Designing an antibody Fv against a Veg family protein

The site on this Veg family protein from Bacillota posed a mixed chemical problem. Its largely helical surface put small alanines and larger hydrophobic side chains beside charged lysines and glutamates, so a binder had to cover nonpolar surface while accommodating charges that are costly to take out of water. All structures and binding outcomes described here were predicted by computation, and none was measured in an assay.

Target sequence: MRKAKLQLEAVKAALEKMRGEYVVMNINRGRNKFERAEGVLTDLYPSIFTVVSDGKVTSYSYNDILSRNIRFCAKK

Starting Fv: VH: QVQLKQSDAELVKPGASVKISCKASGYDVDYINVHWVKQKPEQGLDWIGYINDLVAYEKYNEKFKDKVTLTADKSSSTASMHLNSLTSEDSAVYFCKRDVLDLFYWGQGTTLTVSS VL: DILMTQSHKFMSTSVGDRVSITCKASQDIGTKLAWYQQKPGRSPKVLIYSASTRYTGVPDRFTGSGSGTDFTLTISNVQSEDLTDYFCQQSYRFPYTFGVGTKLELK

Co-folded model of the target and the binder:
Amino acid sequence: MRKAKLQLEAVKAALEKMRGEYVVMNINRGRNKFERAEGVLTDLYPSIFTVVSDGKVTSYSYNDILSRNIRFCAKK
Amino acid sequence: QVQLKQSDAELVKPGASVKISCKASGYDVDYINVHWVKQKPEQGLDWIGYINDLVAYEKYNEKFKDKVTLTADKSSSTASMHLNSLTSEDSAVYFCKRDVLDLFYWGQGTTLTVSS
Amino acid sequence: DILMTQSHKFMSTSVGDRVSITCKASQDIGTKLAWYQQKPGRSPKVLIYSASTRYTGVPDRFTGSGSGTDFTLTISNVQSEDLTDYFCQQSYRFPYTFGVGTKLELK
């Protein structure tokens, strides 16, 4: 429990460093379906963060990073 | 308390490659979260890049993107910086540093000398 | 890239004096600014982070102030061990950038 809370805070701290950066994510949608999403990492809320692509705002959970359902990728 | 121990000083020839390592030990080192910094004598500091293996993120200063590759080995708690095609301009002291929330830890520095 | 400018490369002072070292950012960085001290042959030591928060163990004669683009490190009652190099670093956006440093010398 204590370790999981510290890892969540570590994820949030890392994403704070990445705020304003163009990011590429590989997202596991289940059933071996993977989706690529990319855009500018903009806002960090208590449980979610946002990415903007072509004016469209999409929200993602920090817990999906912890579970490895979202992985950041090197940009091209 | 976290300690960052860097590999020993290196004396290498131009054109060679080198690996500088940074091993973390102590409390709260479950993942690699390391910045690398270059310092030449009588010159300023240059931020080289950042690697964080908790979120699988790497960022390079454009100035160094063709010179440097950053890697992380979670099992040994070691971050490494690989420098290629060395020239005399690469002679410097290289630091790793870890910042976790409001805690700032620096390695002792690794002196790289590129000389024929 | 965000340019960090320290207008004085050298500053002369005396033990017991009050000195202020300045750092200017080329754009608004909020309070994402740290001050470091570095002695010859040693690793940098953080003195101040978040523009004004003193790091644990740093004497209270070191004070950071400012936000946005203009930042100041003030050393009151200068001690002989304070006669060394000081530089700022922004952590607002990658690549992180440093001031070239200000060397504090004995008058």
């Amino acid at each position: 429990m204590r370790k999981a809370k510290l890892q969540l805070e570590a994820v949030k701290a890392a994403l704070e460093k990445m705020r304003g950066e163009y990011v590429v994510m590989n997202i596991n949608r289940g059933r071996n379906k993977f989706e690529r999403a990319e855009g500018v990492l903009t806002d960090l809320y208590p449980s979610i963060f946002t990415v903007v692509s072509d004016g469209k705002v999409t929200s993602y959970s920090y817990n999906d990073i912890l579970s490895r359902n979202i992985r950041f990728c090197a940009k091209k | 308390q976290v300690q960052l121990k860097q590999s020993d000083a290196e004396l290498v020839k131009p054109g060679a490659s080198v690996k500088i390592s940074c091993k973390a030990s102590g409390y709260d080192v479950d993942y690699i979260n390391v910045h690398w910094v270059k310092q030449k004598p009588e010159q300023g500091l240059d931020w080289i890049g950042y690697i964080n293996d908790l979120v699988a993120y790497e960022k390079y200063n454009e100035k160094f993107k063709d010179k440097v590759t950053l890697t992380a080995d979670k099992s040994s708690s070691t971050a490494s910086m690989h420098l290629n095609s060395l020239t005399s301009e690469d002679s410097a002291v290289y630091f790793c540093k870890r910042d976790v929330l409001d805690l700032f830890y620096w390695g002792q520095g690794t002196t790289l000398t590129v000389s024929s | 890239d965000i340019l960090m400018t320290q207008s004085h490369k050298f500053m002369s002072t005396s033990v017991g004096d009050r000195v202020s070292i300045t750092c200017k950012a080329s754009q608004d960085i909020g309070t994402k600014l740290a001050w470091y001290q570095q002695k010859p042959g040693r690793s940098p030591k953080v003195l101040i982070y978040s523009a004004s928060t003193r790091y644990t163990g740093v004497p209270d004669r070191f004070t950071g102030s400012g936000s946005g683009t203009d930042f100041t490190l003030t050393i009151s009652n200068v001690q002989s061990e304070d006669l060394t190099d000081y530089f700022c670093q922004q952590s607002y956006r990658f690549p992180y950038t440093f001031g070239v440093g200000t060397k504090l010398e004995l008058k």

Binder residues carry H: for the heavy chain or L: for the light chain, and residues without a prefix belong to the target. Numbering is sequential along each chain and follows no antibody scheme.

In the starting model, CDR-H2 laid H:Leu54, H:Val55 and H:Tyr57 across target Ala10, Val11, Ala14, Met18 and Phe72, while H:Tyr31 also rested on Ala10. H:Tyr50 lay against Lys17, and L:Phe94 against Lys17 and Glu21. Salt bridges joined H:Asp99 to Lys17, H:Lys59 to Glu21 and L:Lys32 to Glu16, and framework H:Lys74 sat near the like-charged Arg68. Each mutant was made from the baseline, meaning the best design up to that point.

The first mutant combined H:Y31S in CDR-H1 with H:V55I in CDR-H2 and was predicted to bind more weakly. The small serine lost the tyrosine's contact with Ala10. Isoleucine kept the valine's partners, Val11, Ala14 and Phe72, and reached Met18 and Ile65 as well, while H:Leu101 picked up Glu9. Losing the ring may have outweighed the added packing, but neither mutation was tried alone.

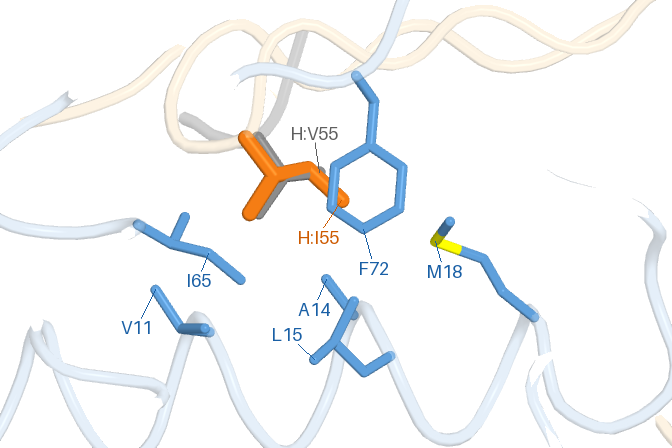
H:V55I near target Val11, Ala14, Met18, Ile65 and Phe72, with the old side chain gray, the new one orange and target residues blue. The close-ups each come from a single predicted structure, whose polar contacts are dashed; the text goes by what most predictions agree on, which may be fewer bonds.

With H:Y50F in CDR-H2, predicted affinity fell. Tyrosine had leaned on Lys17, whereas phenylalanine made no lasting contact with the target. The two differ only by a hydroxyl, which suggests that this group helped position the ring or suited the polar surroundings of the lysine.

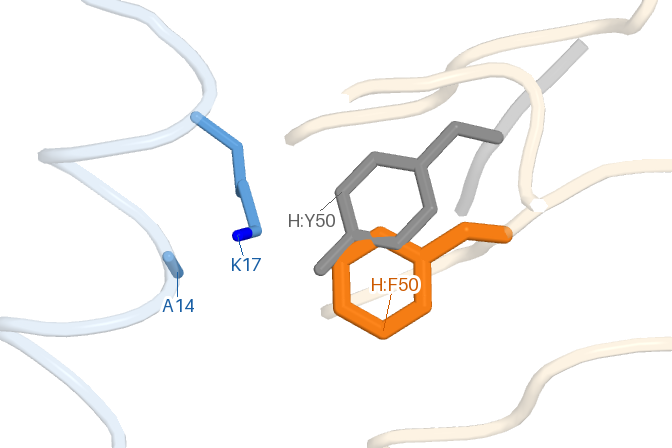
H:Y50F beside target Ala14 and Lys17.

H:Y50D made the modelled interaction weaker. An acid near a lysine might be expected to pair with it, but the aspartate found no stable partner, and the salt bridge from H:Asp99 to Lys17 disappeared along with the tyrosine's packing. A new hydrogen bond from H:Asp30 to Gln7 and contact between H:Leu101 and Glu9 evidently did not compensate.

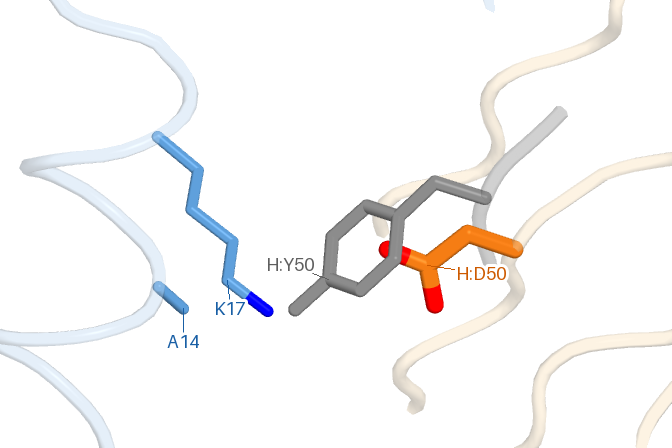
H:Y50D with target Ala14 and Lys17.

H:L101F, in CDR-H3, was predicted to bind more tightly and became the baseline. Leucine had only grazed Ala13, while phenylalanine settled against both Ala13 and Glu9. An alanine leaves room on a helix surface, and the broad ring probably covered that space and the nearby methylenes of the glutamate better than leucine could.

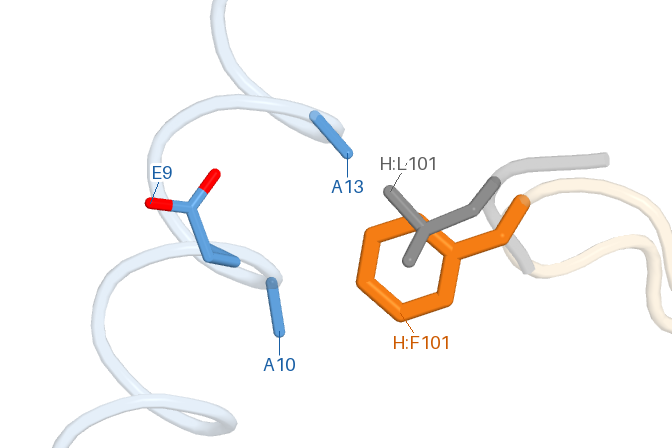
H:L101F with target Glu9, Ala10 and Ala13.

L:F94I in CDR-L3 was computed to be strongly unfavorable. Phenylalanine had lain against Lys17 and Glu21, but with isoleucine the Fv could not be placed reliably on the target, so there were no new contacts to interpret. Hydrophobicity alone was apparently not enough at this position.

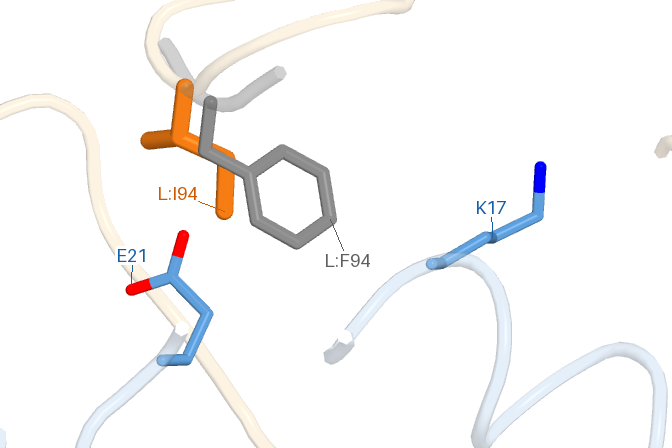
L:F94I with target Lys17 and Glu21.

Pairing H:Y31D with H:Y57R lowered predicted affinity sharply. The aspartate gave up the contact with Ala10. The arginine kept its predecessor's packing on Met18 and added contact with Lys75, a salt bridge to Glu21 and a hydrogen bond to the Cys73 backbone. However, the binder shifted on the target: H:Val29 came against Leu6, Gln7 and Ala10, while H:Leu54 left Ala10, H:Val55 left Val11 and H:Lys59 lost Glu21. The new contacts seem to have come at the expense of established ones, though either mutation could have been responsible.

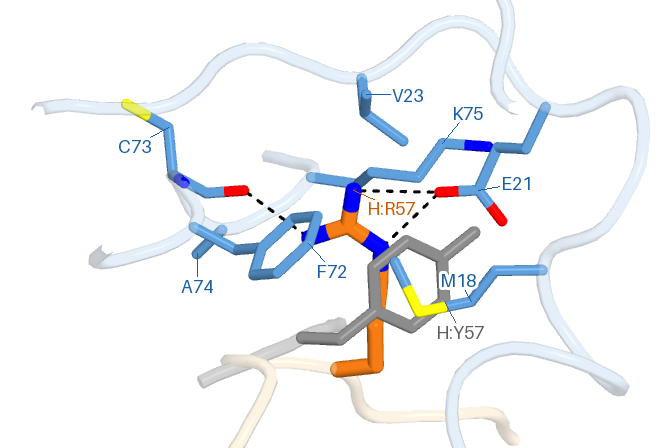
H:Y57R among target Met18, Glu21, Phe72, Cys73 and Lys75.

The H:Y50K mutant was predicted to bind more weakly. Lysine held no steady contact where tyrosine had met Lys17, even though H:Ala56 gained Arg71 and H:Phe101 gained Ala10. Charge repulsion may have contributed, but neutral, acidic and basic replacements had all lost the packing on Lys17, making that loss the simpler explanation.

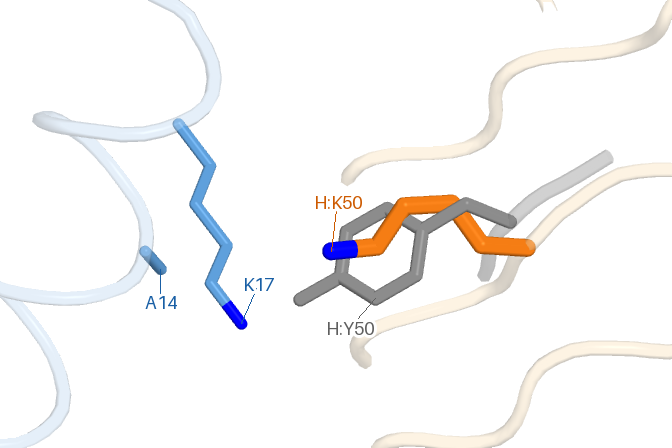
H:Y50K next to target Ala14 and Lys17.

H:D99T in CDR-H3 weakened the modelled interaction. Neutral threonine could not replace the aspartate's salt bridge to Lys17 and did not otherwise engage the target. A bridge appeared between H:Asp28 and Lys3, but pairing Lys17, which was flanked by aromatic rings, was probably worth more.

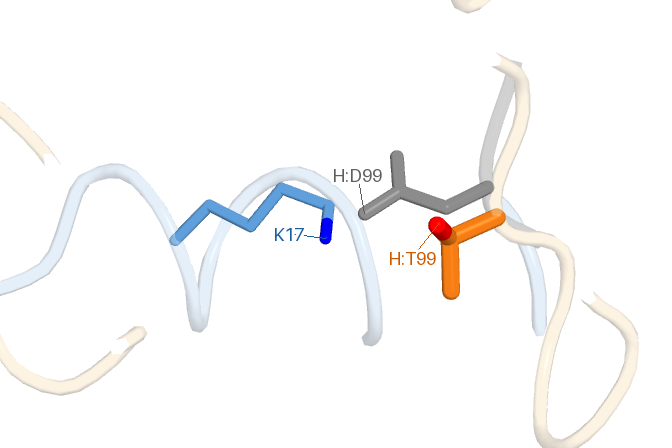
H:D99T and target Lys17.

Together, H:Y31K and H:E58D were computed to be unfavorable. Lysine lost the tyrosine's hold on Ala10. In CDR-H2, H:Glu58 had only brushed Ala74, and the shorter aspartate stayed just as marginal near Ala74 and Lys75. The contacts point toward the missing tyrosine, although this pair did not separate the two effects.

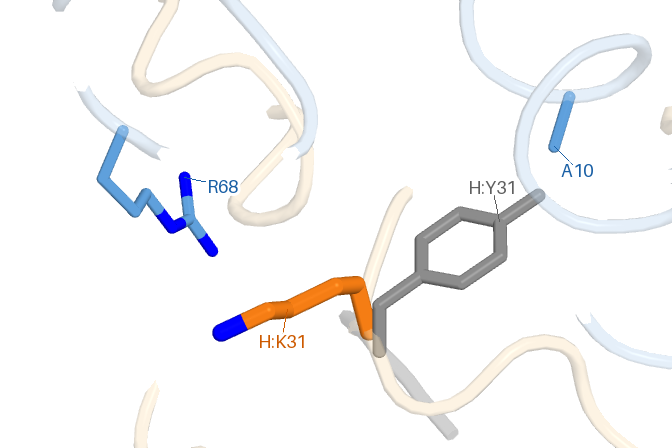
H:Y31K with target Ala10 and Arg68.

H:L54F in CDR-H2 made the modelled interaction much weaker. Leucine had covered Ala10 and Val11. Phenylalanine kept Val11, left Ala10, reached Leu66 and formed a backbone hydrogen bond to Arg68. A rigid ring may have fitted this part of the helix less well than a branched aliphatic side chain.

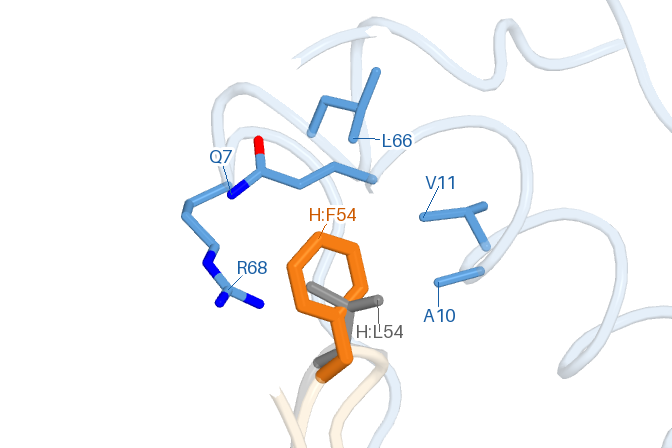
H:L54F among target Gln7, Ala10, Val11, Leu66 and Arg68.

Predicted affinity fell steeply with H:Y31I. Isoleucine barely reached Ala10, on which the tyrosine had rested. Elsewhere H:Val29 gained Leu6, and L:Phe94 lost Glu21. This mutation isolated H:Tyr31 and agreed with the serine, aspartate and lysine variants, suggesting that the ring's reach and flat face were what held it against the alanine.

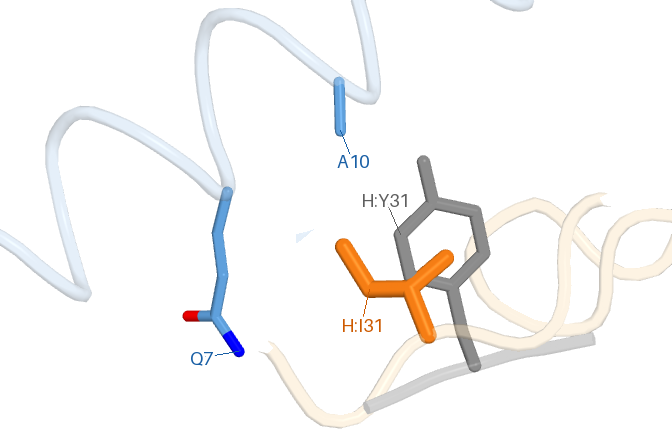
H:Y31I beside target Gln7 and Ala10.

A mutant carrying H:D28W in CDR-H1 and H:L54F was predicted to bind far more weakly. Tryptophan turned the aspartate's glancing contact with Leu6 into real packing. This time H:Phe54 retained both Ala10 and Val11 and added Gln7, Leu66 and the backbone hydrogen bond to Arg68, but neighboring H:Val55 lost Val11. The tryptophan did not rescue H:L54F, and loss of Ala10 could not explain both phenylalanine results.

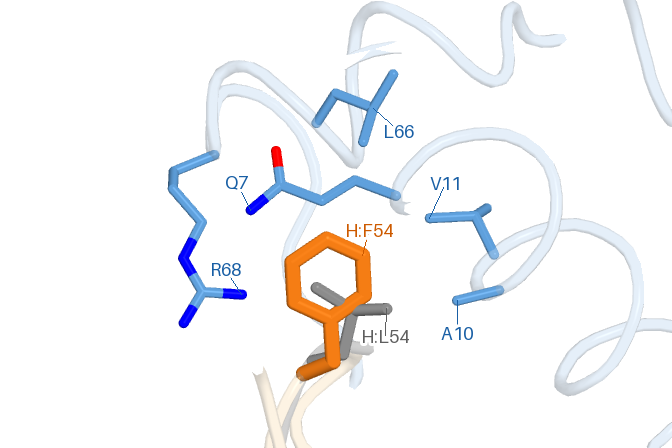
H:L54F in the double mutant, with target Gln7, Ala10, Val11, Leu66 and Arg68.

H:L54E was computed to be highly unfavorable. Glutamate stayed on Val11 and made a salt bridge with Arg68, but no longer covered Ala10. Placing a charge beside nonpolar surface may have cost more than the bridge returned. Taken with the phenylalanine mutants, this suggests a need for both leucine's shape and its hydrophobicity.

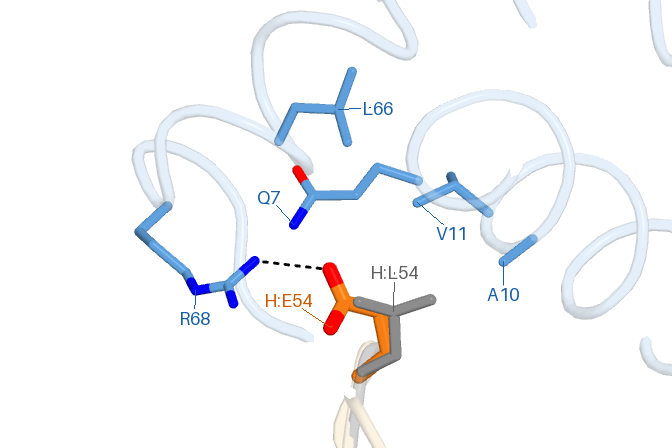
H:L54E near target Gln7, Ala10, Val11, Leu66 and Arg68.

With H:V29L and H:N33D, both in CDR-H1, predicted affinity rose, and the pair joined H:L101F in the baseline. Neither H:Val29 nor its leucine replacement made a lasting target contact. H:Asn33 had made none either, but the similarly sized aspartate formed a salt bridge with Lys17, alongside the one from H:Asp99. H:Phe101 also gained Ala10. The added charge pairing is the likelier cause, though an indirect effect of the leucine on the loop cannot be excluded.

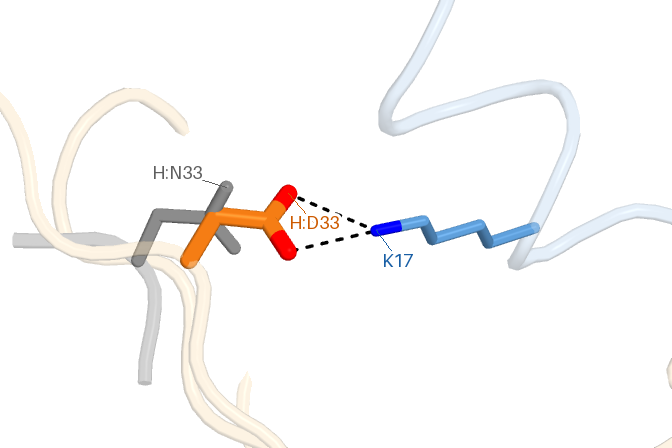
H:N33D and target Lys17.

L:F94K brought a large fall in predicted affinity. Lysine exchanged the ring's packing on Lys17 and Glu21 for a hydrogen bond to the Lys17 backbone and a salt bridge to Glu21, while H:Phe101 gained Leu6. Since isoleucine had also fared badly, the position probably favored a flat aromatic face over the aliphatic stems of those charged residues.

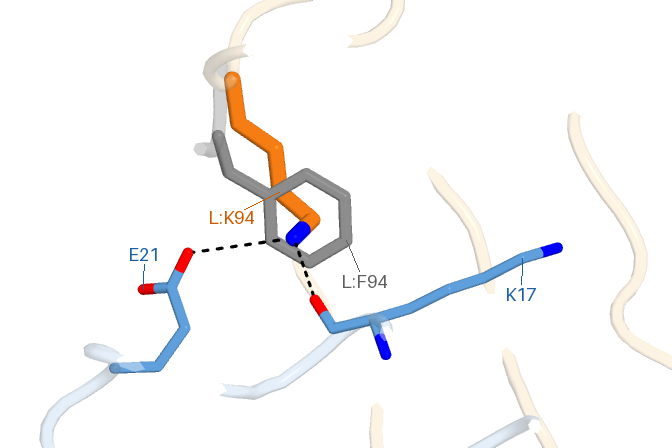
L:F94K beside target Lys17 and Glu21.

Combining H:D99W with L:Y96P in CDR-L3 left the modelled interaction weaker. Tryptophan preserved the backbone hydrogen bond that H:Asp99 made to Lys17 in this baseline, but lost the salt bridge. Proline removed the tyrosine's faint contact with Lys17, and H:Phe101 gained packing on Ala13. The lost charge would fit the H:D99T result, although proline may also have altered its own loop.

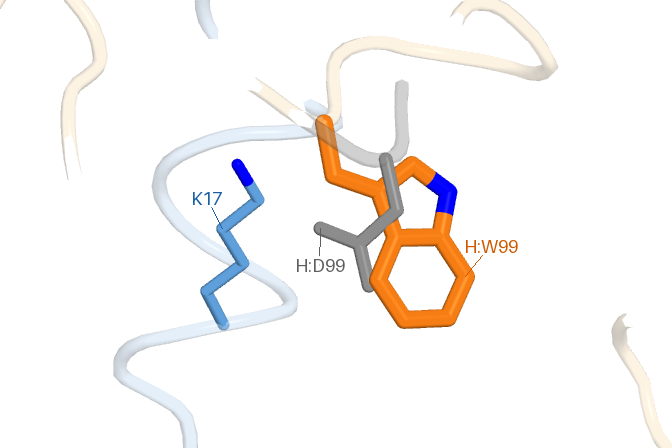
H:D99W with target Lys17.

The best design overall carried H:V29L, H:N33D and H:L101F. It was predicted to bind far more tightly than the starting Fv, and its interface was modelled with confidence.

Final Fv: VH: QVQLKQSDAELVKPGASVKISCKASGYDLDYIDVHWVKQKPEQGLDWIGYINDLVAYEKYNEKFKDKVTLTADKSSSTASMHLNSLTSEDSAVYFCKRDVFDLFYWGQGTTLTVSS VL: DILMTQSHKFMSTSVGDRVSITCKASQDIGTKLAWYQQKPGRSPKVLIYSASTRYTGVPDRFTGSGSGTDFTLTISNVQSEDLTDYFCQQSYRFPYTFGVGTKLELK

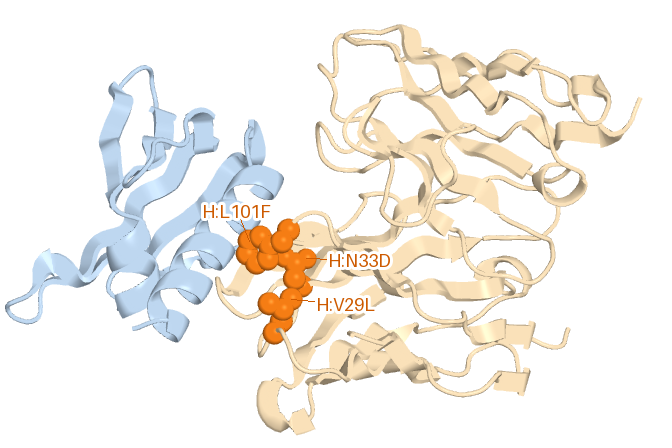
The whole final complex, with the target pale blue, the binder pale orange and the side chains changed by H:V29L, H:N33D and H:L101F as orange spheres.

For this target, the predictions favored surrounding Lys17 with both acids and rings: aspartates at H:33 and H:99 for its charge, with tyrosine at H:50 and phenylalanine at L:94 for packing. Further along the helix, they favored aromatic side chains at H:31 and H:101, which in the final model both covered Ala10, with H:Phe101 also on Glu9. Leucine was preferred at H:54, against Ala10 and Val11. Beside it, H:Val55 met Val11, Ala14, Ile65 and Phe72, and H:Tyr57 met Met18, though neither was changed alone. The salt bridges from H:Lys59 to Glu21 and from L:Lys32 to Glu16 were present at the end but never tested directly.

The predictions disfavored replacing the rings at H:31, H:50 or L:94, removing the charge at H:99, and putting a ring or an acid at H:54. New salt bridges did not make up for disrupted packing. The favored mutations came at positions that had scarcely touched the target, and they added contacts while leaving the established ones in place.